# Antibody Fv mutations against a lipoyl-binding domain

The binder covers a patch of strands and adjoining loops on a lipoyl-binding domain-containing protein from Alphaproteobacteria. This surface joins a stretch near the target's N-terminus to strands from the middle of its sequence, and it mixes charged, polar and hydrophobic side chains.

Target sequence: MVEIRISSDLWDANVNPEGIIANWFYPDGSAVAAGATITELMVEKTTFDITAPSAGILHIAVPKDGVVKPGMVVGTIDAA

Starting antibody Fv: VH: QITLKESGPTLVKPTQTLTLTCTFSGFSLSTGFGVVSWIRQPPGKALEWLASIYALGSKKYNPSLKSRLTVTKDTSKNQVVLTMTNMDPVDTATYYCARRYEGNKHYWGQGTLVTVSS VL: DIQMTQSPSSLSTSVGDRVTITCRASQDILYDLAWYQQKPGKAPKLLIYDIYLRESGVASRFSGSGSGTDFTFTISSLQPEDVATYFCQQYLNGTSTFGQGTKLEIK

Predicted starting complex, target first:
């Protein structure tokens, strides 16, 4: 199991404490390749693409429109 | 695909201001690029972080050097610029720009040696 | 400021040996720890990020472990091309501090 973690320094949490999940590009339970763009975050009208850290089965923990913060786990990838 | 290149003077006299530019290829500073940092390494010594600038415009500085440093970005030129005032021979180092973006996307420039001497 | 204390400062060992290098942070840095390899005249090369995750193209003999304040970098079987200086980096909250480095040599 590999965690999908928003990098603690992807944006400055002291200025913008929260963002949202704008989109998941793969359904929960689907297979993803390493490096695939799997979700997109929105912070102050800027989007940040998150890629899969490994190949495997995607498990979504924070759904679309869910609140996110730097350092937060938003899902996991299990080896198929 | 994504590259970073440091440019600026290689020789600076004491008390002068150093201006270094990091130019990006393969990615645009108009996007959520994460964070760009300036880091230096004196010959034979450890790396020292200088400053960071985020996609959303926030900046952070090494507290011991903060009064001497300014970092800015110019989205139209796809550049991040570091200014360091009152240069001294102890500031002789290789200066790197680096981009950190989500986990597996860490990129470093090749570095540029800046020598400070009379 | 977060201080990173790295040990040992130098290490001489044989091809095929297991190499272990440690870093200790002065406070909890969560998962924000990377390990780099640097050869003379070159920019640092990222090997491990977020404590455990191996960068693309990095050999599987390189690994990282640890949590909180205590972190370990391991080369499972030293190869001749692994002669370099190795160092850790914390990057919590957009700041950064580097370990002083470990010079790795072959006997």
């Amino acid at each position: 199991m590999v965690e999908i973690r928003i990098s603690s320094d992807l944006w400055d949490a002291n200025v913008n404490p929260e963002g949202i999940i704008a989109n998941w590009f793969y359904p929960d339970g689907s297979a993803v390749a390493a490096g695939a763009t799997i979700t997109e975050l929105m912070v102050e009208k800027t989007t940040f693409d998150i890629t899969a850290p490994s190949a495997g089965i995607l498990h979504i923990a924070v759904p679309k429109d869910g609140v996110v913060k730097p350092g937060m786990v938003v899902g996991t990838i299990d080896a198929a | 695909q994504i590259t970073l290149k440091e440019s600026g003077p290689t020789l600076v006299k004491p008390t002068q201001t150093l201006t270094l530019t990091c130019t990006f290829s393969g990615f645009s500073l108009s996007t959520g690029f994460g964070v760009v940092s300036w880091i230096r390494q004196p010959p034979g010594k450890a790396l020292e972080w200088l400053a960071s600038i985020y996609a959303l415009g926030s900046k952070k500085y090494n507290p011991s050097l903060k009064s001497r440093l300014t970092v800015t970005k110019d989205t139209s030129k796809n550049q991040v610029v570091l200014t360091m005032t009152n240069m001294d021979p102890v500031d002789t180092a290789t200066y790197y720009c680096a981009r950190r973006y989500e986990g597996n996307k860490h990129y470093w420039g090749q570095g540029t040696l800046v020598t400070v001497s009379s | 400021d977060i201080q990173m204390t790295q040990s040992p400062s130098s290490l001489s060992t044989s091809v095929g040996d297991r190499v272990t290098i440690t870093c200790r942070a002065s406070q909890d840095i969560l998962y924000d720890l990377a390990w780099y390899q640097q050869k003379p005249g070159k920019a640092p090369k990222l090997l491990i990020y977020d404590i455990y995750l191996r960068e693309s193209g990095v050999a599987s003999r390189f690994s990282g472990s640890g949590s909180g304040t205590d972190f370990t970098f391991t080369i499972s079987s030293l190869q001749p091309e692994d002669v370099a200086t190795y160092f850790c980096q914390q990057y919590l909250n957009g700041t950064s501090t580097f370990g002083q480095g470990t010079k790795l040599e072959i006997k």

All structures and binding outcomes here come from computation, and none is measured. Numbering runs sequentially along each chain, without an antibody scheme.

At the start, heavy-chain CDR-H2 lies against target loop residues D9 to D12 and strand residues V43, T46 and F48. CDR-H3 reaches target S7, D9, L10, D49 and I50, while the light chain meets target R5 and S8. Each mutant is made from, and compared with, the baseline, meaning the best design so far.

## Heavy-chain E102N

Heavy-chain E102, in CDR-H3, hydrogen bonds to the backbone of target S7 and rests against target I50. In predicted binding, E102N has the advantage over the baseline and is carried forward.

The asparagine bonds to the backbone of target R5 as well as S7, and sits against target I6, S7, L10 and I50. An amide can both donate and accept hydrogen bonds, so it probably matches this backbone better than a carboxylate, which only accepts.

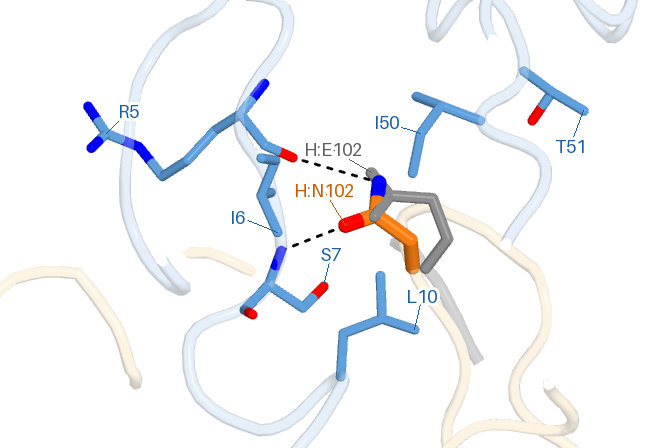
Heavy-chain E102N, with the old side chain in gray, the new one in orange and target R5, I6, S7, L10, I50 and T51 in blue. Only one of the repeated predictions is pictured each time, with dashes for its possible hydrogen bonds; a bond that most other predictions lack is treated as absent in the text.

## Heavy-chain V35Y

Heavy-chain V35, in CDR-H1, only grazes target D9. V35Y is expected to leave the binder holding the target less tightly, so the valine stays.

The tyrosine presses on target D9 and hydrogen bonds to it, and heavy-chain F33 picks up target T47 and F48. However, heavy-chain Y54, A55 and L56 lose target D9, F48 and V43 respectively, and light-chain D32 ends up near the similarly charged target D9. The bulky ring seems to shift the interface at a net cost.

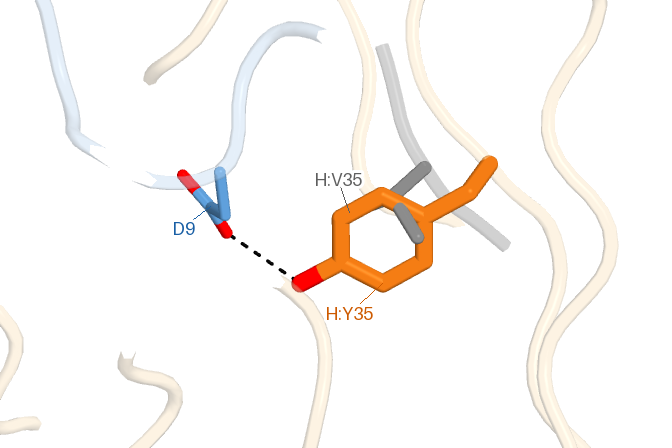
Heavy-chain V35Y with target D9.

## Light-chain Y91R

Light-chain Y91, in CDR-L3, makes marginal contact with target S8 and D9. The computed binding change for Y91R is a decrease, and the mutation is dropped.

The arginine remains just as marginal and forms no salt bridge with target D9, although heavy-chain Y101 gains contact with target F48. The mutant may pay for replacing an aromatic ring with a charge that finds no target partner.

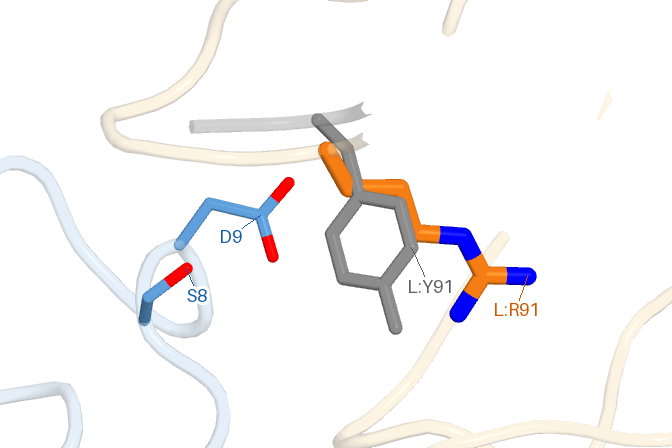
Light-chain Y91R with target S8 and D9.

## Heavy-chain Y54F

Heavy-chain Y54, in CDR-H2, lies against target D9, W11 and D12. Y54F makes the Fv a stronger binder in the prediction and joins the baseline.

The phenylalanine touches the same residues, so the contacts do not explain the gain. Possibly the ring does the useful packing, while the hydroxyl is costly to remove from water.

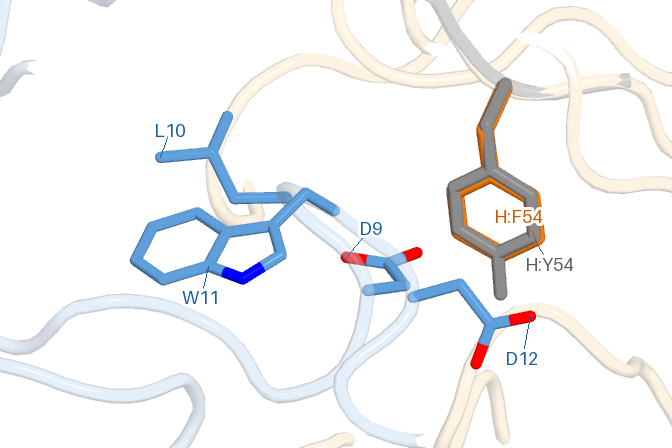
Heavy-chain Y54F with target D9, L10, W11 and D12.

## Heavy-chain L56Y

Heavy-chain L56, in CDR-H2, nestles among target W11, N16, V43 and T46. The modelled outcome of L56Y is a greatly destabilized complex, and the leucine is retained.

The tyrosine bonds to the backbone of target V43 and touches target V43, E44 and T46, but gives up W11 and N16. Heavy-chain N104 gains a hydrogen bond to target T51, while heavy-chain A55 and Y101 lose their packing against target F48 and D49 respectively. The long, flat ring probably fits poorly where a compact, branched side chain sits well.

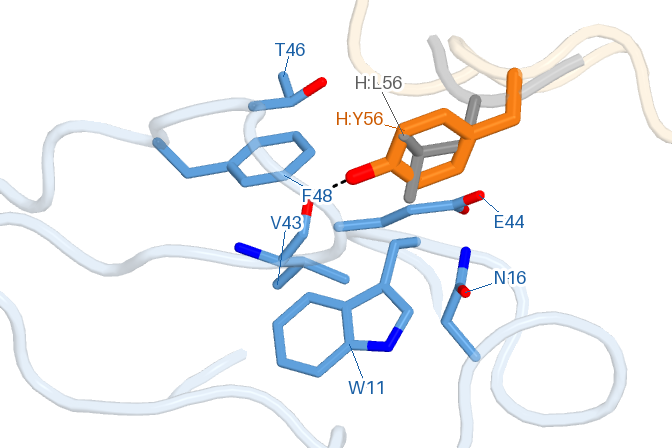
Heavy-chain L56Y with target W11, N16, V43, E44, T46 and F48.

## Heavy-chain K60T

Heavy-chain K60, in CDR-H2, forms a salt bridge with target D12. The predicted interaction with the target suffers in the K60T mutant, so the baseline stands.

The threonine has no lasting contact with the target. It is short and uncharged, and the missing salt bridge is the likely cost.

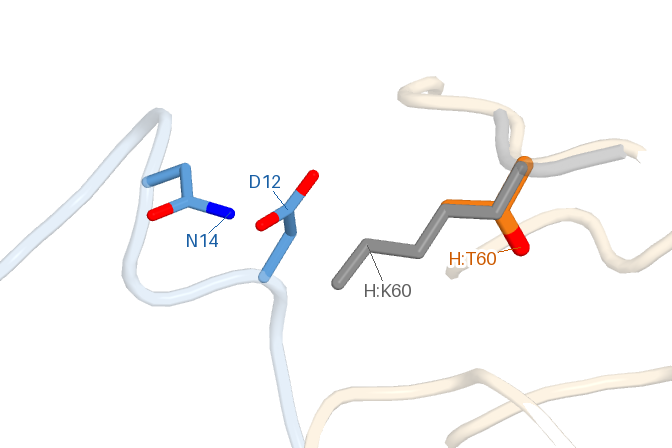
Heavy-chain K60T with target D12 and N14.

## Light-chain L53F

Light-chain L53, in CDR-L2, brushes target V2 and P53. L53F versus the baseline is roughly a tie in predicted binding, and the mutation is not kept.

The phenylalanine settles against target V2. Closer hydrophobic contact at this edge of the site appears to add little.

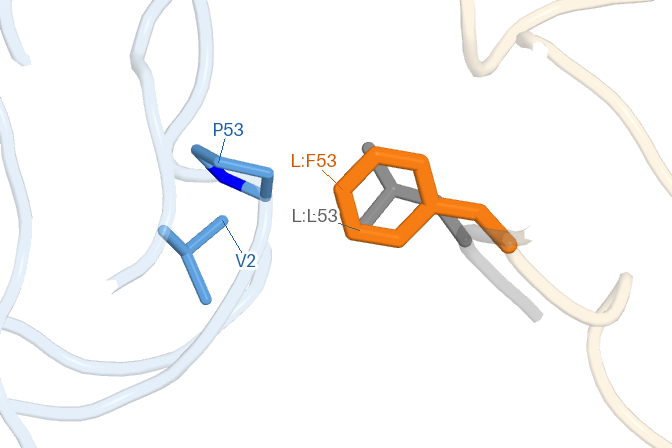
Light-chain L53F with target V2 and P53.

## Heavy-chain N102V

Heavy-chain N102 hydrogen bonds to the backbone of target R5 and S7 and to the S7 side chain, and touches target L10 and I50. N102V is expected to leave the binder gripping far less tightly, so the asparagine stays.

The valine still meets target L10 and I50, and heavy-chain L56 gains target F48, but the hydrogen bonds from this position vanish. Hydrophobic packing apparently cannot replace them.

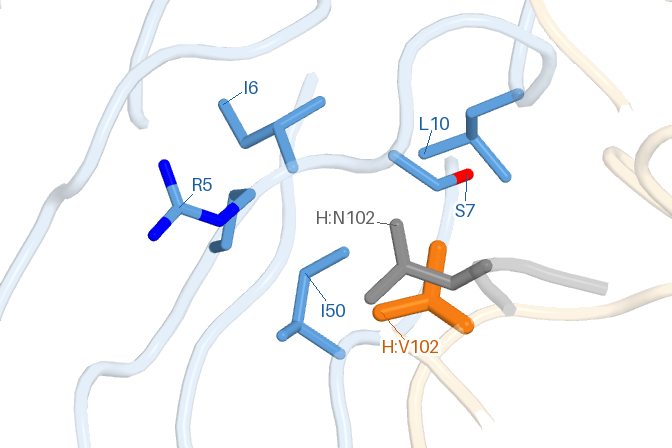
Heavy-chain N102V with target R5, I6, S7, L10 and I50.

## Heavy-chain H106N

Heavy-chain H106, in CDR-H3, has no consistent contact with the target. The computed binding change for H106N is an increase, and this mutant becomes the baseline.

The asparagine does not engage the target either, so the contacts offer no explanation. An indirect effect on the shape of CDR-H3 is one possibility.

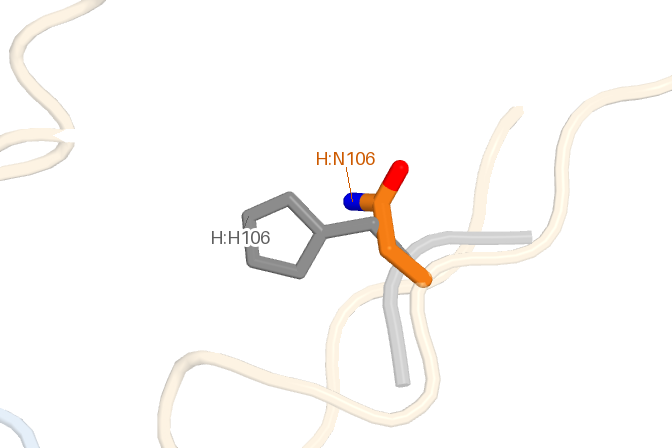
Heavy-chain H106N, with no target residue near enough to be drawn.

## Light-chain Y91K

Light-chain Y91 still sits at the fringe of target S8 and D9. Y91K leaves the Fv a weaker binder in the prediction and is set aside.

The lysine skims target S7, S8 and D9 without forming a salt bridge, while heavy-chain L56 gains target W11. As with arginine, a positive charge that is merely near an aspartate seems a poor trade for the ring.

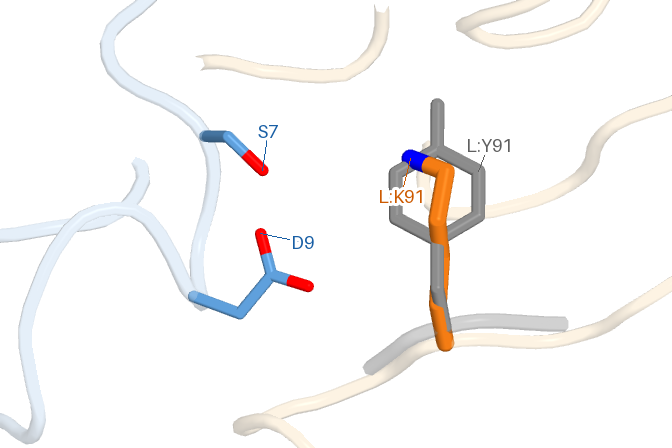
Light-chain Y91K with target S7 and D9.

## Light-chain G94E

Light-chain G94, in CDR-L3, has only faint contact with target D9. As modelled, G94E strongly destabilizes the complex, so the glycine remains.

The glutamate pushes against target D9 and D12 and bonds to the backbone of target A13, and heavy-chain L56 gains target W11. The new carboxylate lies close to that of target D12, and repulsion probably outweighs the added contacts. Losing glycine's flexibility may also matter.

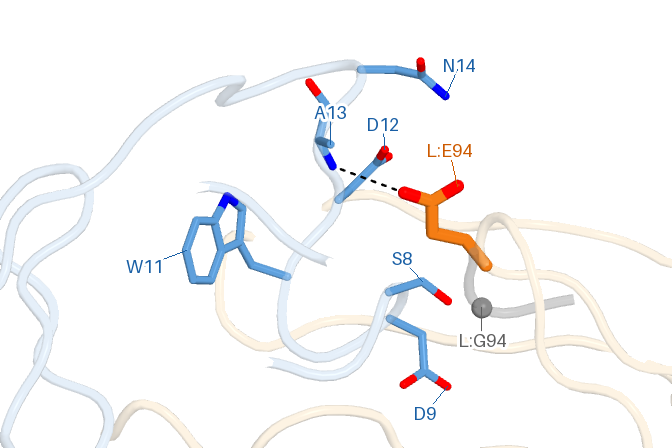
Light-chain G94E with target S8, D9, W11, D12, A13 and N14.

## Heavy-chain N102D

In the current baseline, heavy-chain N102 bonds to the backbone of target R5 and S7 and leans on target L10. The predicted interaction suffers with N102D, which is not adopted.

The aspartate keeps the bond to target S7 and touches target I50, but loses R5 and L10. Its shape is nearly that of asparagine, which points to the missing hydrogen bond donor or the added charge as the cause.

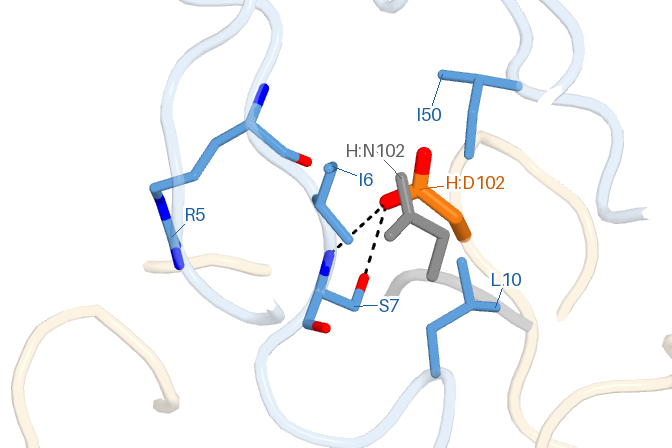
Heavy-chain N102D with target R5, I6, S7, L10 and I50.

## Heavy-chain R100E

Heavy-chain R100, in CDR-H3, makes a salt bridge with target D9. Against R100E, the baseline has a large advantage in predicted binding and stays in place.

The mutant cannot be placed reliably on the target, so its contacts are unknown. Reversing the charge presumably turns attraction to target D9 into repulsion.

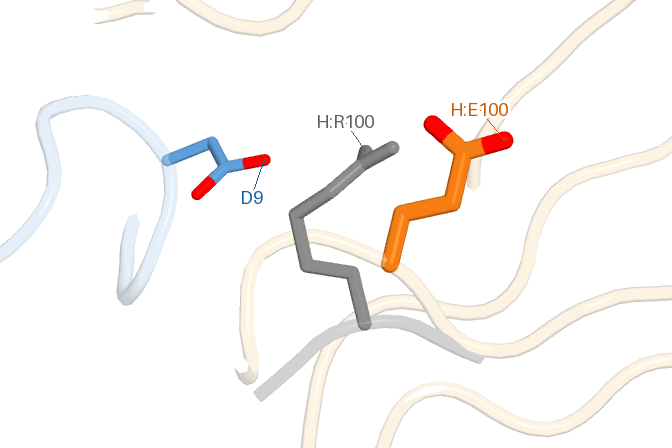
Heavy-chain R100E with target D9, the mutant overlaid on the baseline's pose.

## Heavy-chain V35L

Heavy-chain V35 lies just within reach of target D9. V35L is expected to leave the binder holding on about as tightly, and the baseline keeps its valine.

The leucine makes fuller contact with target D9, while heavy-chain L56 loses target N16. These changes may offset each other, and the position seems to tolerate modest growth better than a tyrosine ring.

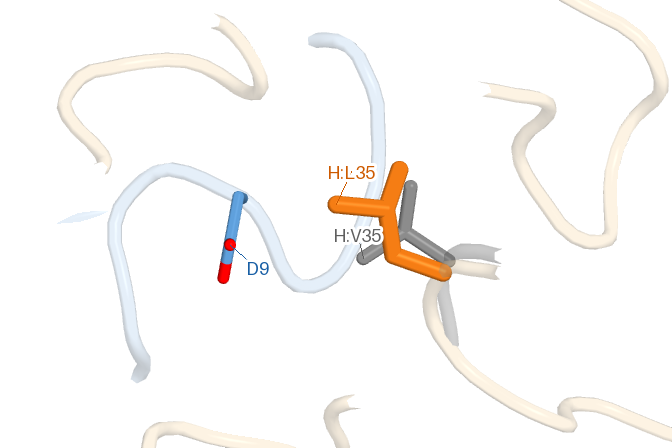
Heavy-chain V35L with target D9.

## Heavy-chain K105Y

Heavy-chain K105, in CDR-H3, lightly contacts target T51. The computed binding change for K105Y is a decrease, so the lysine stays.

The tyrosine finds no stable partner on the target, although heavy-chain V35 and N102 gain packing against target D9 and S7 respectively. These contacts do not account for the loss. Removing a positive charge near an acidic target might contribute.

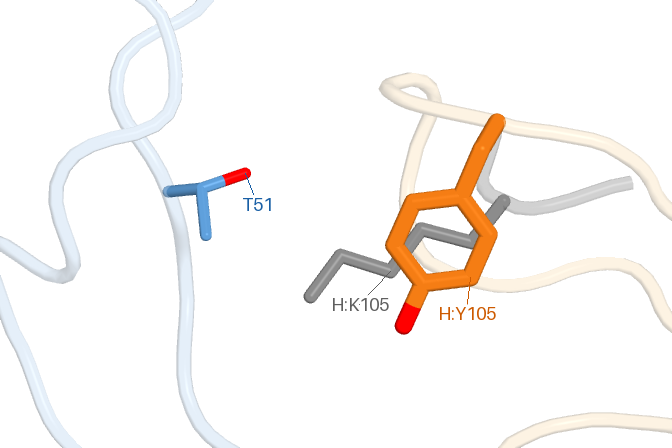
Heavy-chain K105Y with target T51.

## Heavy-chain N102Q

Heavy-chain N102 pairs with the backbone of target R5 and S7 and contacts target L10. N102Q leaves the Fv about as good a binder in the prediction, and the baseline is unchanged.

The glutamine preserves those backbone hydrogen bonds and lies against target I6, L10 and I50. Since glutamate, aspartate and valine all fare worse than asparagine, the amide appears to matter more than side-chain length.

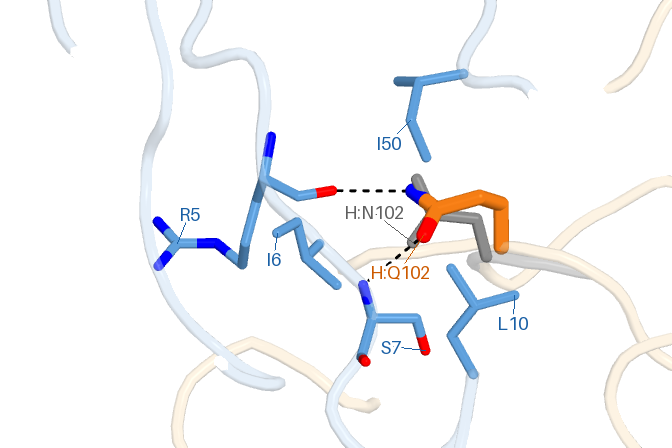
Heavy-chain N102Q with target R5, I6, S7, L10 and I50.

## Light-chain Y31W

Light-chain Y31, in CDR-L1, rests on target R5. Y31W leaves the modelled stability of the complex essentially unchanged and is not carried forward.

The tryptophan also rests on target R5. Either aromatic face seems to serve the arginine, with no evident benefit from the larger one.

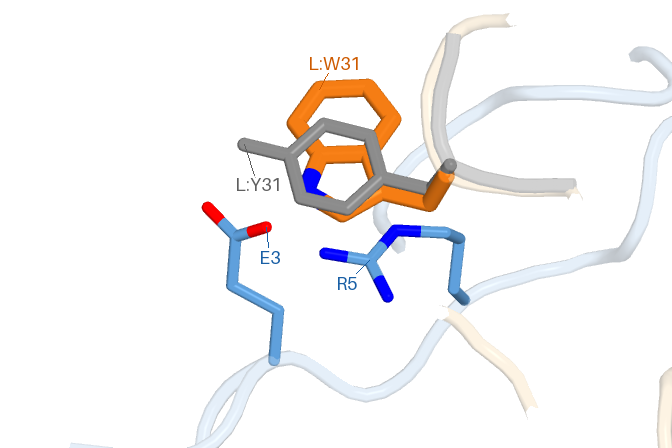
Light-chain Y31W with target E3 and R5.

## The resulting design

The best design carries heavy-chain E102N, Y54F and H106N, with the light chain unaltered. It is predicted to bind far better than the starting Fv, and its interface is modelled with confidence.

Final sequence: VH: QITLKESGPTLVKPTQTLTLTCTFSGFSLSTGFGVVSWIRQPPGKALEWLASIFALGSKKYNPSLKSRLTVTKDTSKNQVVLTMTNMDPVDTATYYCARRYNGNKNYWGQGTLVTVSS VL: DIQMTQSPSSLSTSVGDRVTITCRASQDILYDLAWYQQKPGKAPKLLIYDIYLRESGVASRFSGSGSGTDFTFTISSLQPEDVATYFCQQYLNGTSTFGQGTKLEIK

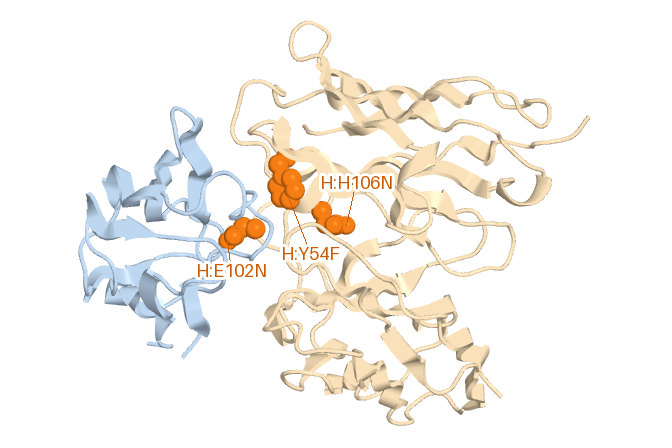
The whole final complex, with the target in pale blue, the binder in pale orange and the side chains that differ from the start as orange spheres.

## What this target wants from a binder

The predictions favor positive side chains that pair directly with the target's acidic loop: heavy-chain R100 with target D9, and heavy-chain K60 with target D12. They also favor an amide, asparagine or glutamine, at heavy-chain 102 to hydrogen bond with the backbone of target R5 and S7.

For packing, they prefer phenylalanine over tyrosine at heavy-chain 54, against target D9, W11 and D12, and leucine over tyrosine at heavy-chain 56, against target N16, V43 and T46. Light-chain 31 can present tyrosine or tryptophan to target R5. Asparagine at heavy-chain 106 and lysine at heavy-chain 105 are preferred for reasons the contacts do not reveal.

The modelled interface also includes heavy-chain A55 on target F48, heavy-chain S58 on target D12, heavy-chain Y101 on target L10, F48 and D49, and light-chain D32 and N93 on target S8. No mutant tests these positions.

The predictions disfavor new acidic side chains beside target D9 and D12, valine or an acid at heavy-chain 102, tyrosine's bulk at heavy-chain 35 or 56, and a positive residue in place of light-chain Y91. Added contacts alone are a poor guide, since several mutants gain them while disturbing neighboring packing or bringing like charges together, and are predicted to bind less well.